# Redesigning a nanobody against a Bifidobacterium RelE-family toxin

The target is a RelE-family protein from Bifidobacterium, the toxin component of a toxin-antitoxin system. The binder is a 124-residue nanobody.

Target sequence: MKRFSLNFYSSEDGLKPIEIFLDNISDRKLLAKILRDFSLLEDFGNKLRSSHSKYLRGGIFELRSKQSTNIVRCFYFFQHDNQIILTHGIVKKQNAVPAEEIVKAMNYKTDWEKRNR

Starting nanobody: QVQLQESGGGLVQTGGSLRLSCKASGRTSNIFGMAWSRQAPGKQREFVASIYGRFGLTYYSGSVKGRFTVSRDNAKETVYLQMNDLKPEDSAVYYCAAHAFSPDDDDDDDIIYWGRGTQVTVSS

The predicted pose of the binder on its target:
Amino acid sequence: MKRFSLNFYSSEDGLKPIEIFLDNISDRKLLAKILRDFSLLEDFGNKLRSSHSKYLRGGIFELRSKQSTNIVRCFYFFQHDNQIILTHGIVKKQNAVPAEEIVKAMNYKTDWEKRNR
Amino acid sequence: QVQLQESGGGLVQTGGSLRLSCKASGRTSNIFGMAWSRQAPGKQREFVASIYGRFGLTYYSGSVKGRFTVSRDNAKETVYLQMNDLKPEDSAVYYCAAHAFSPDDDDDDDIIYWGRGTQVTVSS
Repeated sequence: MKRFSLNFYSSEDGLKPIEIFLDNISDRKLLAKILRDFSLLEDFGNKLRSSHSKYLRGGIFELRSKQSTNIVRCFYFFQHDNQIILTHGIVKKQNAVPAEEIVKAMNYKTDWEKRNR
Repeated sequence: QVQLQESGGGLVQTGGSLRLSCKASGRTSNIFGMAWSRQAPGKQREFVASIYGRFGLTYYSGSVKGRFTVSRDNAKETVYLQMNDLKPEDSAVYYCAAHAFSPDDDDDDDIIYWGRGTQVTVSS
């Protein structure tokens, strides 16, 4: 059985947009829910239920976390060696993911892949 | 369905160090995070540190950041709290907590299991 490893995108300078996003979440219940959903993603990978995961485009997937009225969307992509790379997250109430966020995730993916062949 | 047992508490001088351990047993496969909280007499229980997933993200309260380190040994189902540069205000009962998925059919609710606690006393 394949095991996935969840890792976080980092820029060349070592900045991790997903960690910055998480550090700005003051609601500890929301944070725990997001981290619960990260654990589900790490366990199930590409078999994660569609209620939690959606393919967007350009190899970018979204992980959806919901706590009370808050909806958090975290973006990720698959890489070799069963790695899942989380790029960043946003708080968004509406269903449509802004195109600029998908483009941002794709740029992170390109940068990561150049440096982590 | 998860039992937690803390150990490693005791009496230590200001500036000293202790390492707490928390061993999880039972239905541990549902655990996605482990945390430490503490409670001093007459005060509310407060968050100290946590560690989540195999990815190993950690969080610390401001009062302990830089002095305490949480870590985990998945092979032994044990989480540790290394406490350095201890101060009298760190004196408390330290509780281990486990955040787990519901073992039944509950969808998004998580369950928090608590240990019985271990006393840490820092003398001046």

The site centers on the target's helical stretch from R28 to E42, flanked by E19 and L22 and by a strand carrying L6 and F8. Numbering is sequential along each chain, with no antibody scheme applied. All structures and outcomes here are model predictions, untested by experiment. Each step makes one swap in the baseline, the best design so far.

1. F to L at position 32, in CDR1, makes predicted affinity fall sharply. The phenylalanine lies against the target's R36, whereas the leucine variant cannot be placed reliably. A flat ring may suit the arginine better than a branched chain does. The baseline stays.

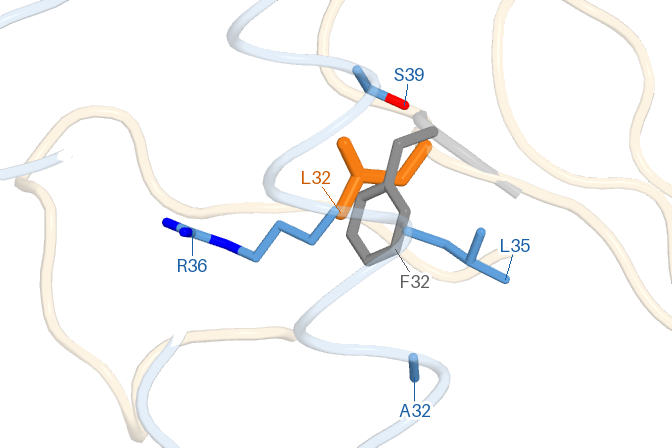
F to L at position 32, overlaid on the baseline pose near target L35 and R36, with the old side chain gray, the new one orange and target residues blue. In every panel, a dashed line is a polar contact in that particular model; only those that persist from model to model count as bonds in the text.

2. With L to N at position 57, in CDR2, the nanobody is much less likely to bind, by the model. Leucine rests on the target's F8 and E19; with asparagine, no dependable pose emerges. A polar amide is presumably a poor partner for the F8 ring, and leucine is kept.

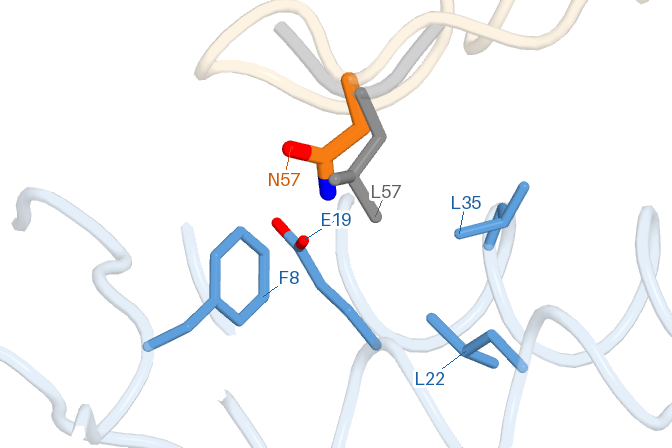
L to N at position 57, overlaid on the baseline pose beside target F8 and E19.

3. R to I at position 54, in CDR2, is computed to be highly unfavorable. Despite sitting near the like-charged target R3, the arginine forms salt bridges with E42 and D43 and hydrogen bonds to the backbone of F4 and E42. Isoleucine has no charge or side-chain donors, which may be why its pose is uncertain. Arginine stays.

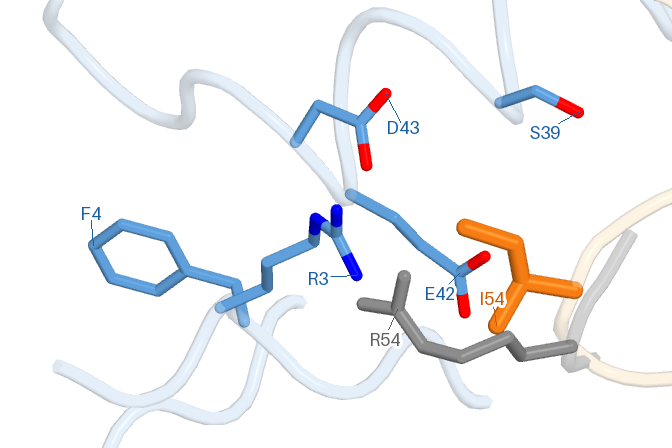
R to I at position 54, with target R3, F4, E42 and D43.

4. Computed binding goes down with D to M at position 108, in CDR3, so the swap is dropped. The aspartate only grazes the target's K33 and R36. Methionine makes a backbone hydrogen bond to R36, but the binder's F55 loses contact with target F8. Removing a negative charge beside two basic residues may also cost something.

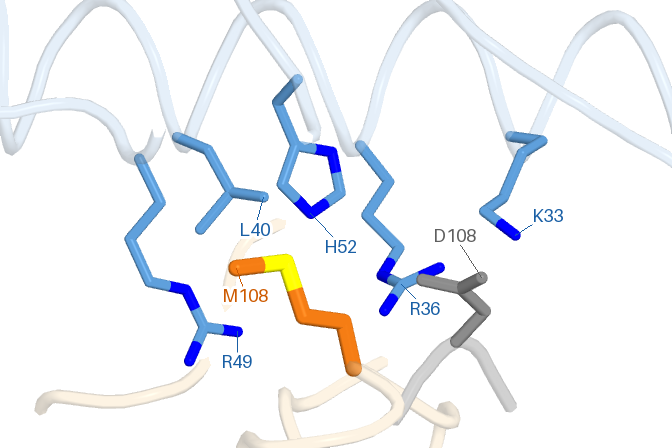
D to M at position 108, near target K33 and R36.

5. F to S at position 55, in CDR2, is predicted to destabilize the complex. The ring sits among the target's L6, F8, F38 and S39. Serine instead hydrogen bonds to E42, and the pose shifts, bringing the binder's L57 onto L6 and its Y59 onto L22. These new contacts apparently cannot make up for vacating a hydrophobic patch, and the baseline holds.

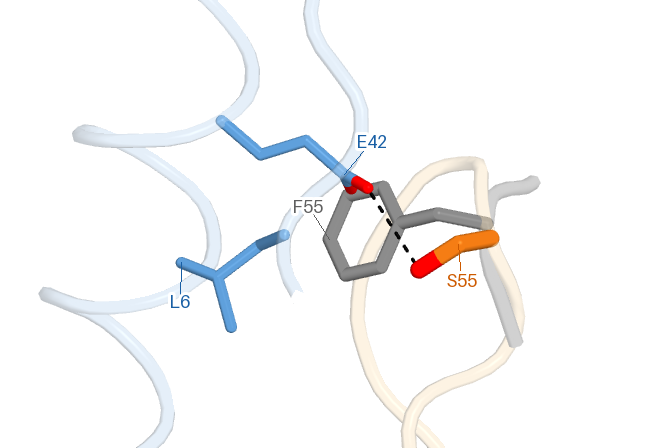
F to S at position 55, with the old binder overlaid on the new pose, near target L6 and E42.

6. Predicted affinity falls steeply for Y to Q at position 52, in CDR2. Tyrosine covers the target's L35, while the glutamine variant has no convincing placement. A flexible polar chain probably offers that leucine too little to pack against. The swap is discarded.

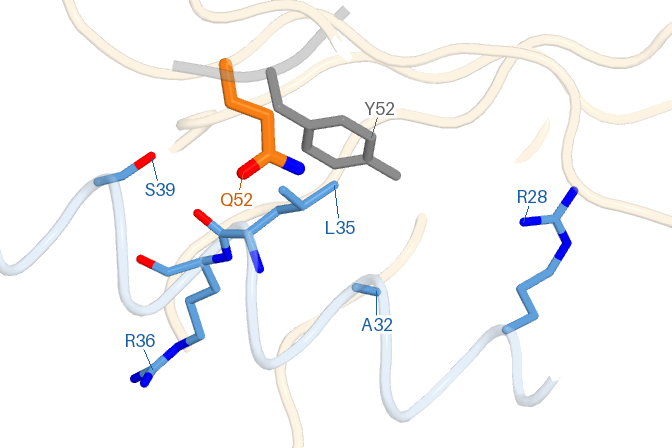
Y to Q at position 52, with target A32, L35 and R36.

7. Y to K at position 52 is computed to be strongly unfavorable as well, and tyrosine remains. Again the ring on target L35 is gone and the model cannot settle on a pose. Lysine brings positive charge to an already basic helix, but since neutral glutamine also fares badly, the missing ring is the simpler explanation.

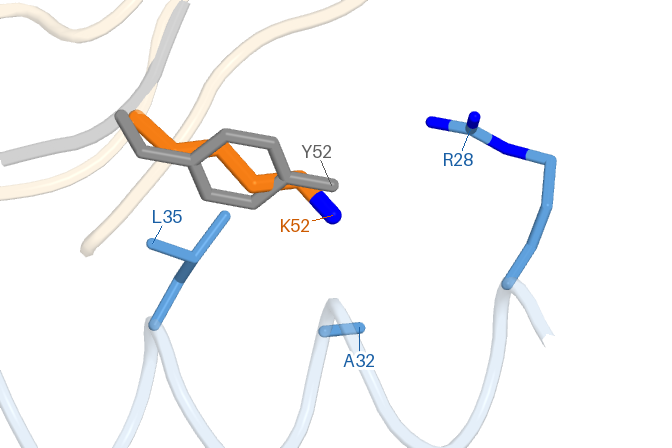
Y to K at position 52, overlaid on the baseline pose near target R28, A32 and L35.

8. With F to I at position 101, in CDR3, predicted affinity rises, and this becomes the baseline. Both side chains touch the target's R36 and L40, and the binder's R54 loses a backbone hydrogen bond to E42. The contacts do not explain the gain, though the smaller hydrophobe may fit more comfortably.

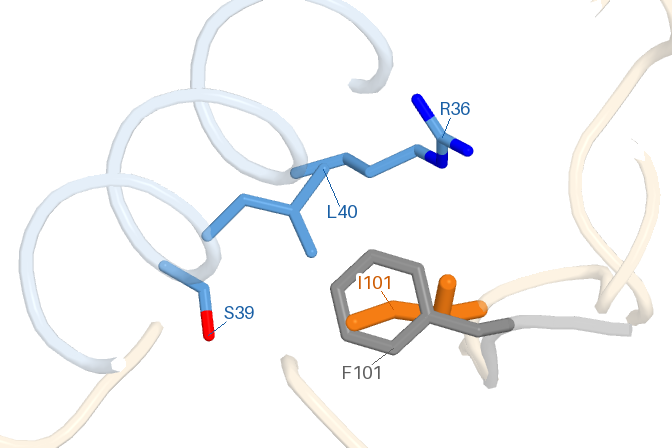
F to I at position 101, beside target R36 and L40.

9. Y to A at position 59, in CDR2, sends computed binding down. Tyrosine lies across the target's L31 and L35, whereas alanine makes no lasting contact. The binder's R54 regains hydrogen bonding to E42, but its I101 leaves L40. The leucines seem to need a large side chain over them, and alanine is not adopted.

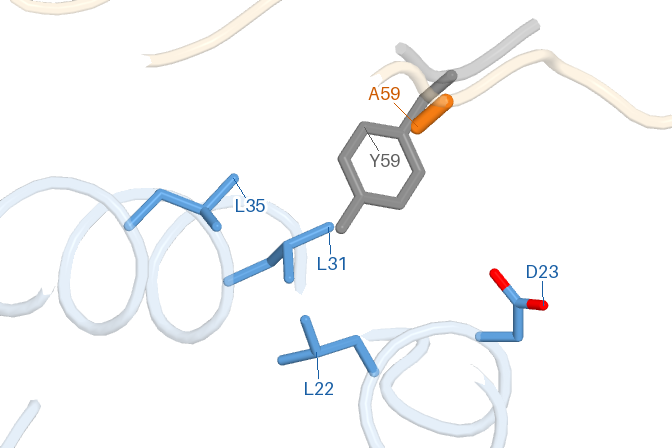
Y to A at position 59, with target L22, L31 and L35.

10. D to F at position 110, in CDR3, is predicted to stabilize the complex greatly. The aspartate's salt bridge with target R36 gives way to a ring lying on K29, A32 and K33. The binder's F32 and Y52 also reach A32, while its F55 trades F38 for N7. Alanine and the aliphatic stems of two lysines plausibly form a nonpolar shelf worth more than the ion pair. The swap joins the baseline.

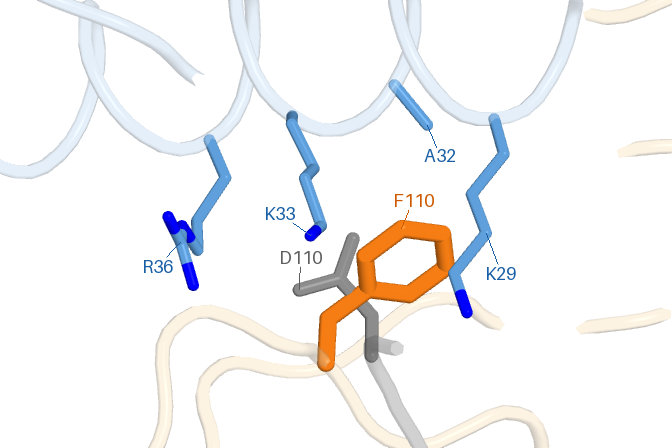
D to F at position 110, with target K29, A32, K33 and R36.

11. Y to F at position 59 makes the nanobody more likely to bind, by the model, and is carried forward. The ring keeps the target's L31 and L35 and adds L22, suggesting that this leucine cluster prefers a ring without a hydroxyl. Elsewhere, the binder's F55 returns from N7 to F38, its F32 leaves A32, and its D107 gains a hydrogen bond to H52.

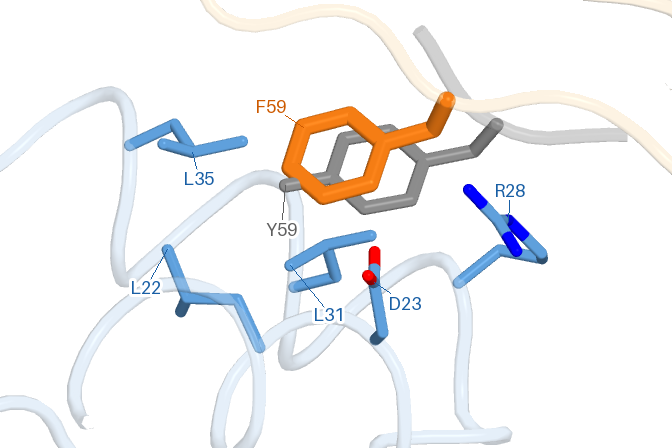
Y to F at position 59, among target L22, L31 and L35.

12. For F to H at position 110, predicted affinity falls. Where phenylalanine covers the target's K29, A32 and K33, histidine merely brushes A32 and R36. The binder's D107 also loses packing against H52, and its D109 a backbone hydrogen bond to R36. A smaller, more polar ring appears insufficient, so phenylalanine stays.

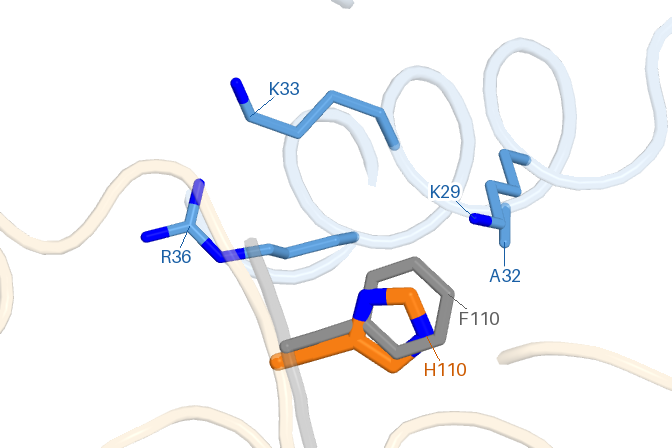
F to H at position 110, near target K29, A32, K33 and R36.

13. F to Y at position 55 leaves computed binding essentially unchanged. The ring still meets the target's L6 and F8 and exchanges F38 for L35, while the binder's R54 stops packing against R3 and E42. The patch seems to accept either aromatic, and the baseline keeps phenylalanine.

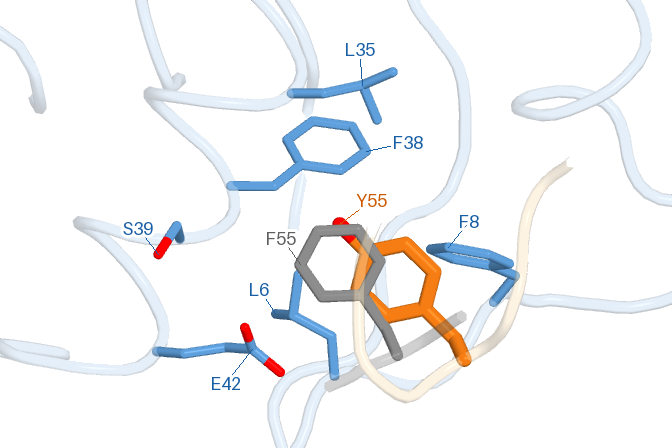
F to Y at position 55, with target L6, F8, L35 and F38.

14. Y to M at position 52 is predicted to destabilize the complex severely, and is set aside. Methionine touches the same target residues, A32 and L35, so local contacts alone do not account for this. Farther off, the binder's F55 loses F38 and its D107 loses H52. Taken with glutamine and lysine, this suggests that the rigid ring matters, perhaps by bracing the loops.

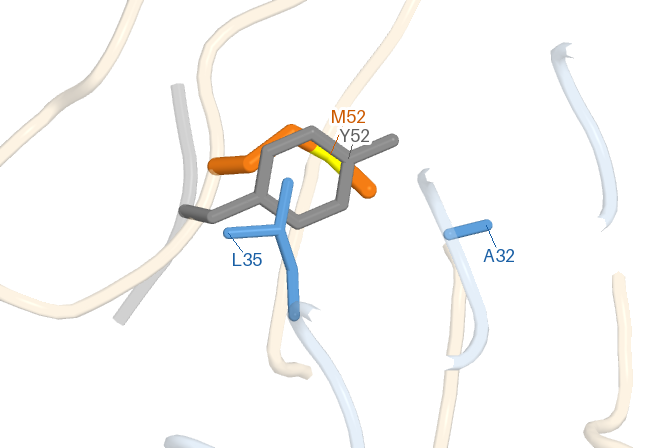
Y to M at position 52, against target A32 and L35.

15. F to E at position 110 is computed to be unfavorable, leaving the baseline as it is. Glutamate gives up the packing on target K29 and K33, hardly reaches A32 and forms no salt bridge. The binder's Y52 loses A32 too. As with aspartate and histidine, a polar group seems to serve this spot less well than a hydrophobic ring.

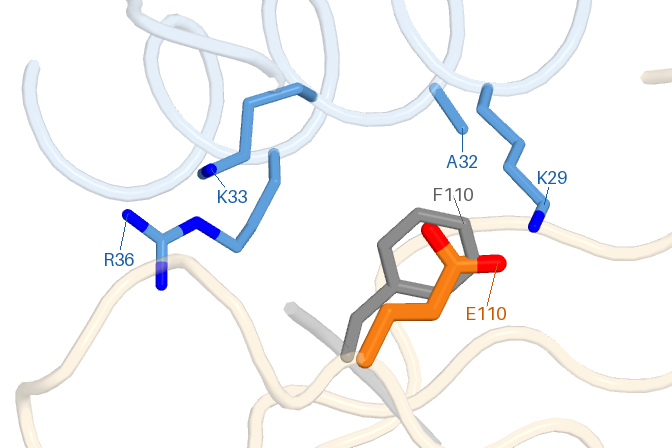
F to E at position 110, near target K29, A32, K33 and R36.

The best design overall comes from step 11 and carries F to I at position 101, D to F at position 110 and Y to F at position 59. Its predicted affinity is far above that of the start, and its interface is modelled with confidence.

Final nanobody: QVQLQESGGGLVQTGGSLRLSCKASGRTSNIFGMAWSRQAPGKQREFVASIYGRFGLTFYSGSVKGRFTVSRDNAKETVYLQMNDLKPEDSAVYYCAAHAISPDDDDDDFIIYWGRGTQVTVSS

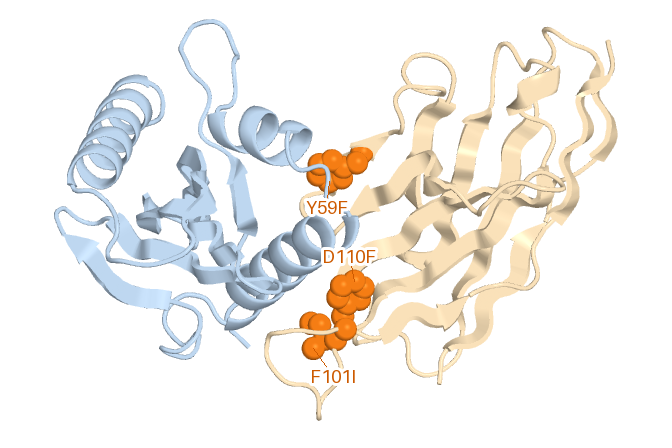
The final complex, with the target pale blue, the binder pale orange and the side chains that differ from the start as orange spheres.

Against this target, the predictions favor broad hydrophobic cover, mostly by rings. On the binder, that means F32 against the target's L35 and R36, Y52 on A32 and L35, F59 in the L22, L31 and L35 cluster, and F110 over K29, A32 and K33. Position 55 takes phenylalanine or tyrosine beside target L6 and F8, with leucine nearby at 57, while isoleucine is preferred to phenylalanine at 101, by target L40. Charge is favored in particular places: binder R54 paired with target E42, and D108 near K33 and R36.

The predictions argue against shrinking the ring positions to alanine or serine, replacing the rings at 32 and 52 with flexible chains, and putting polar residues at 57 or 110. Although the target helix is rich in lysine and arginine, the model prefers a hydrophobic ring to an acid at binder position 110, even at the cost of a salt bridge.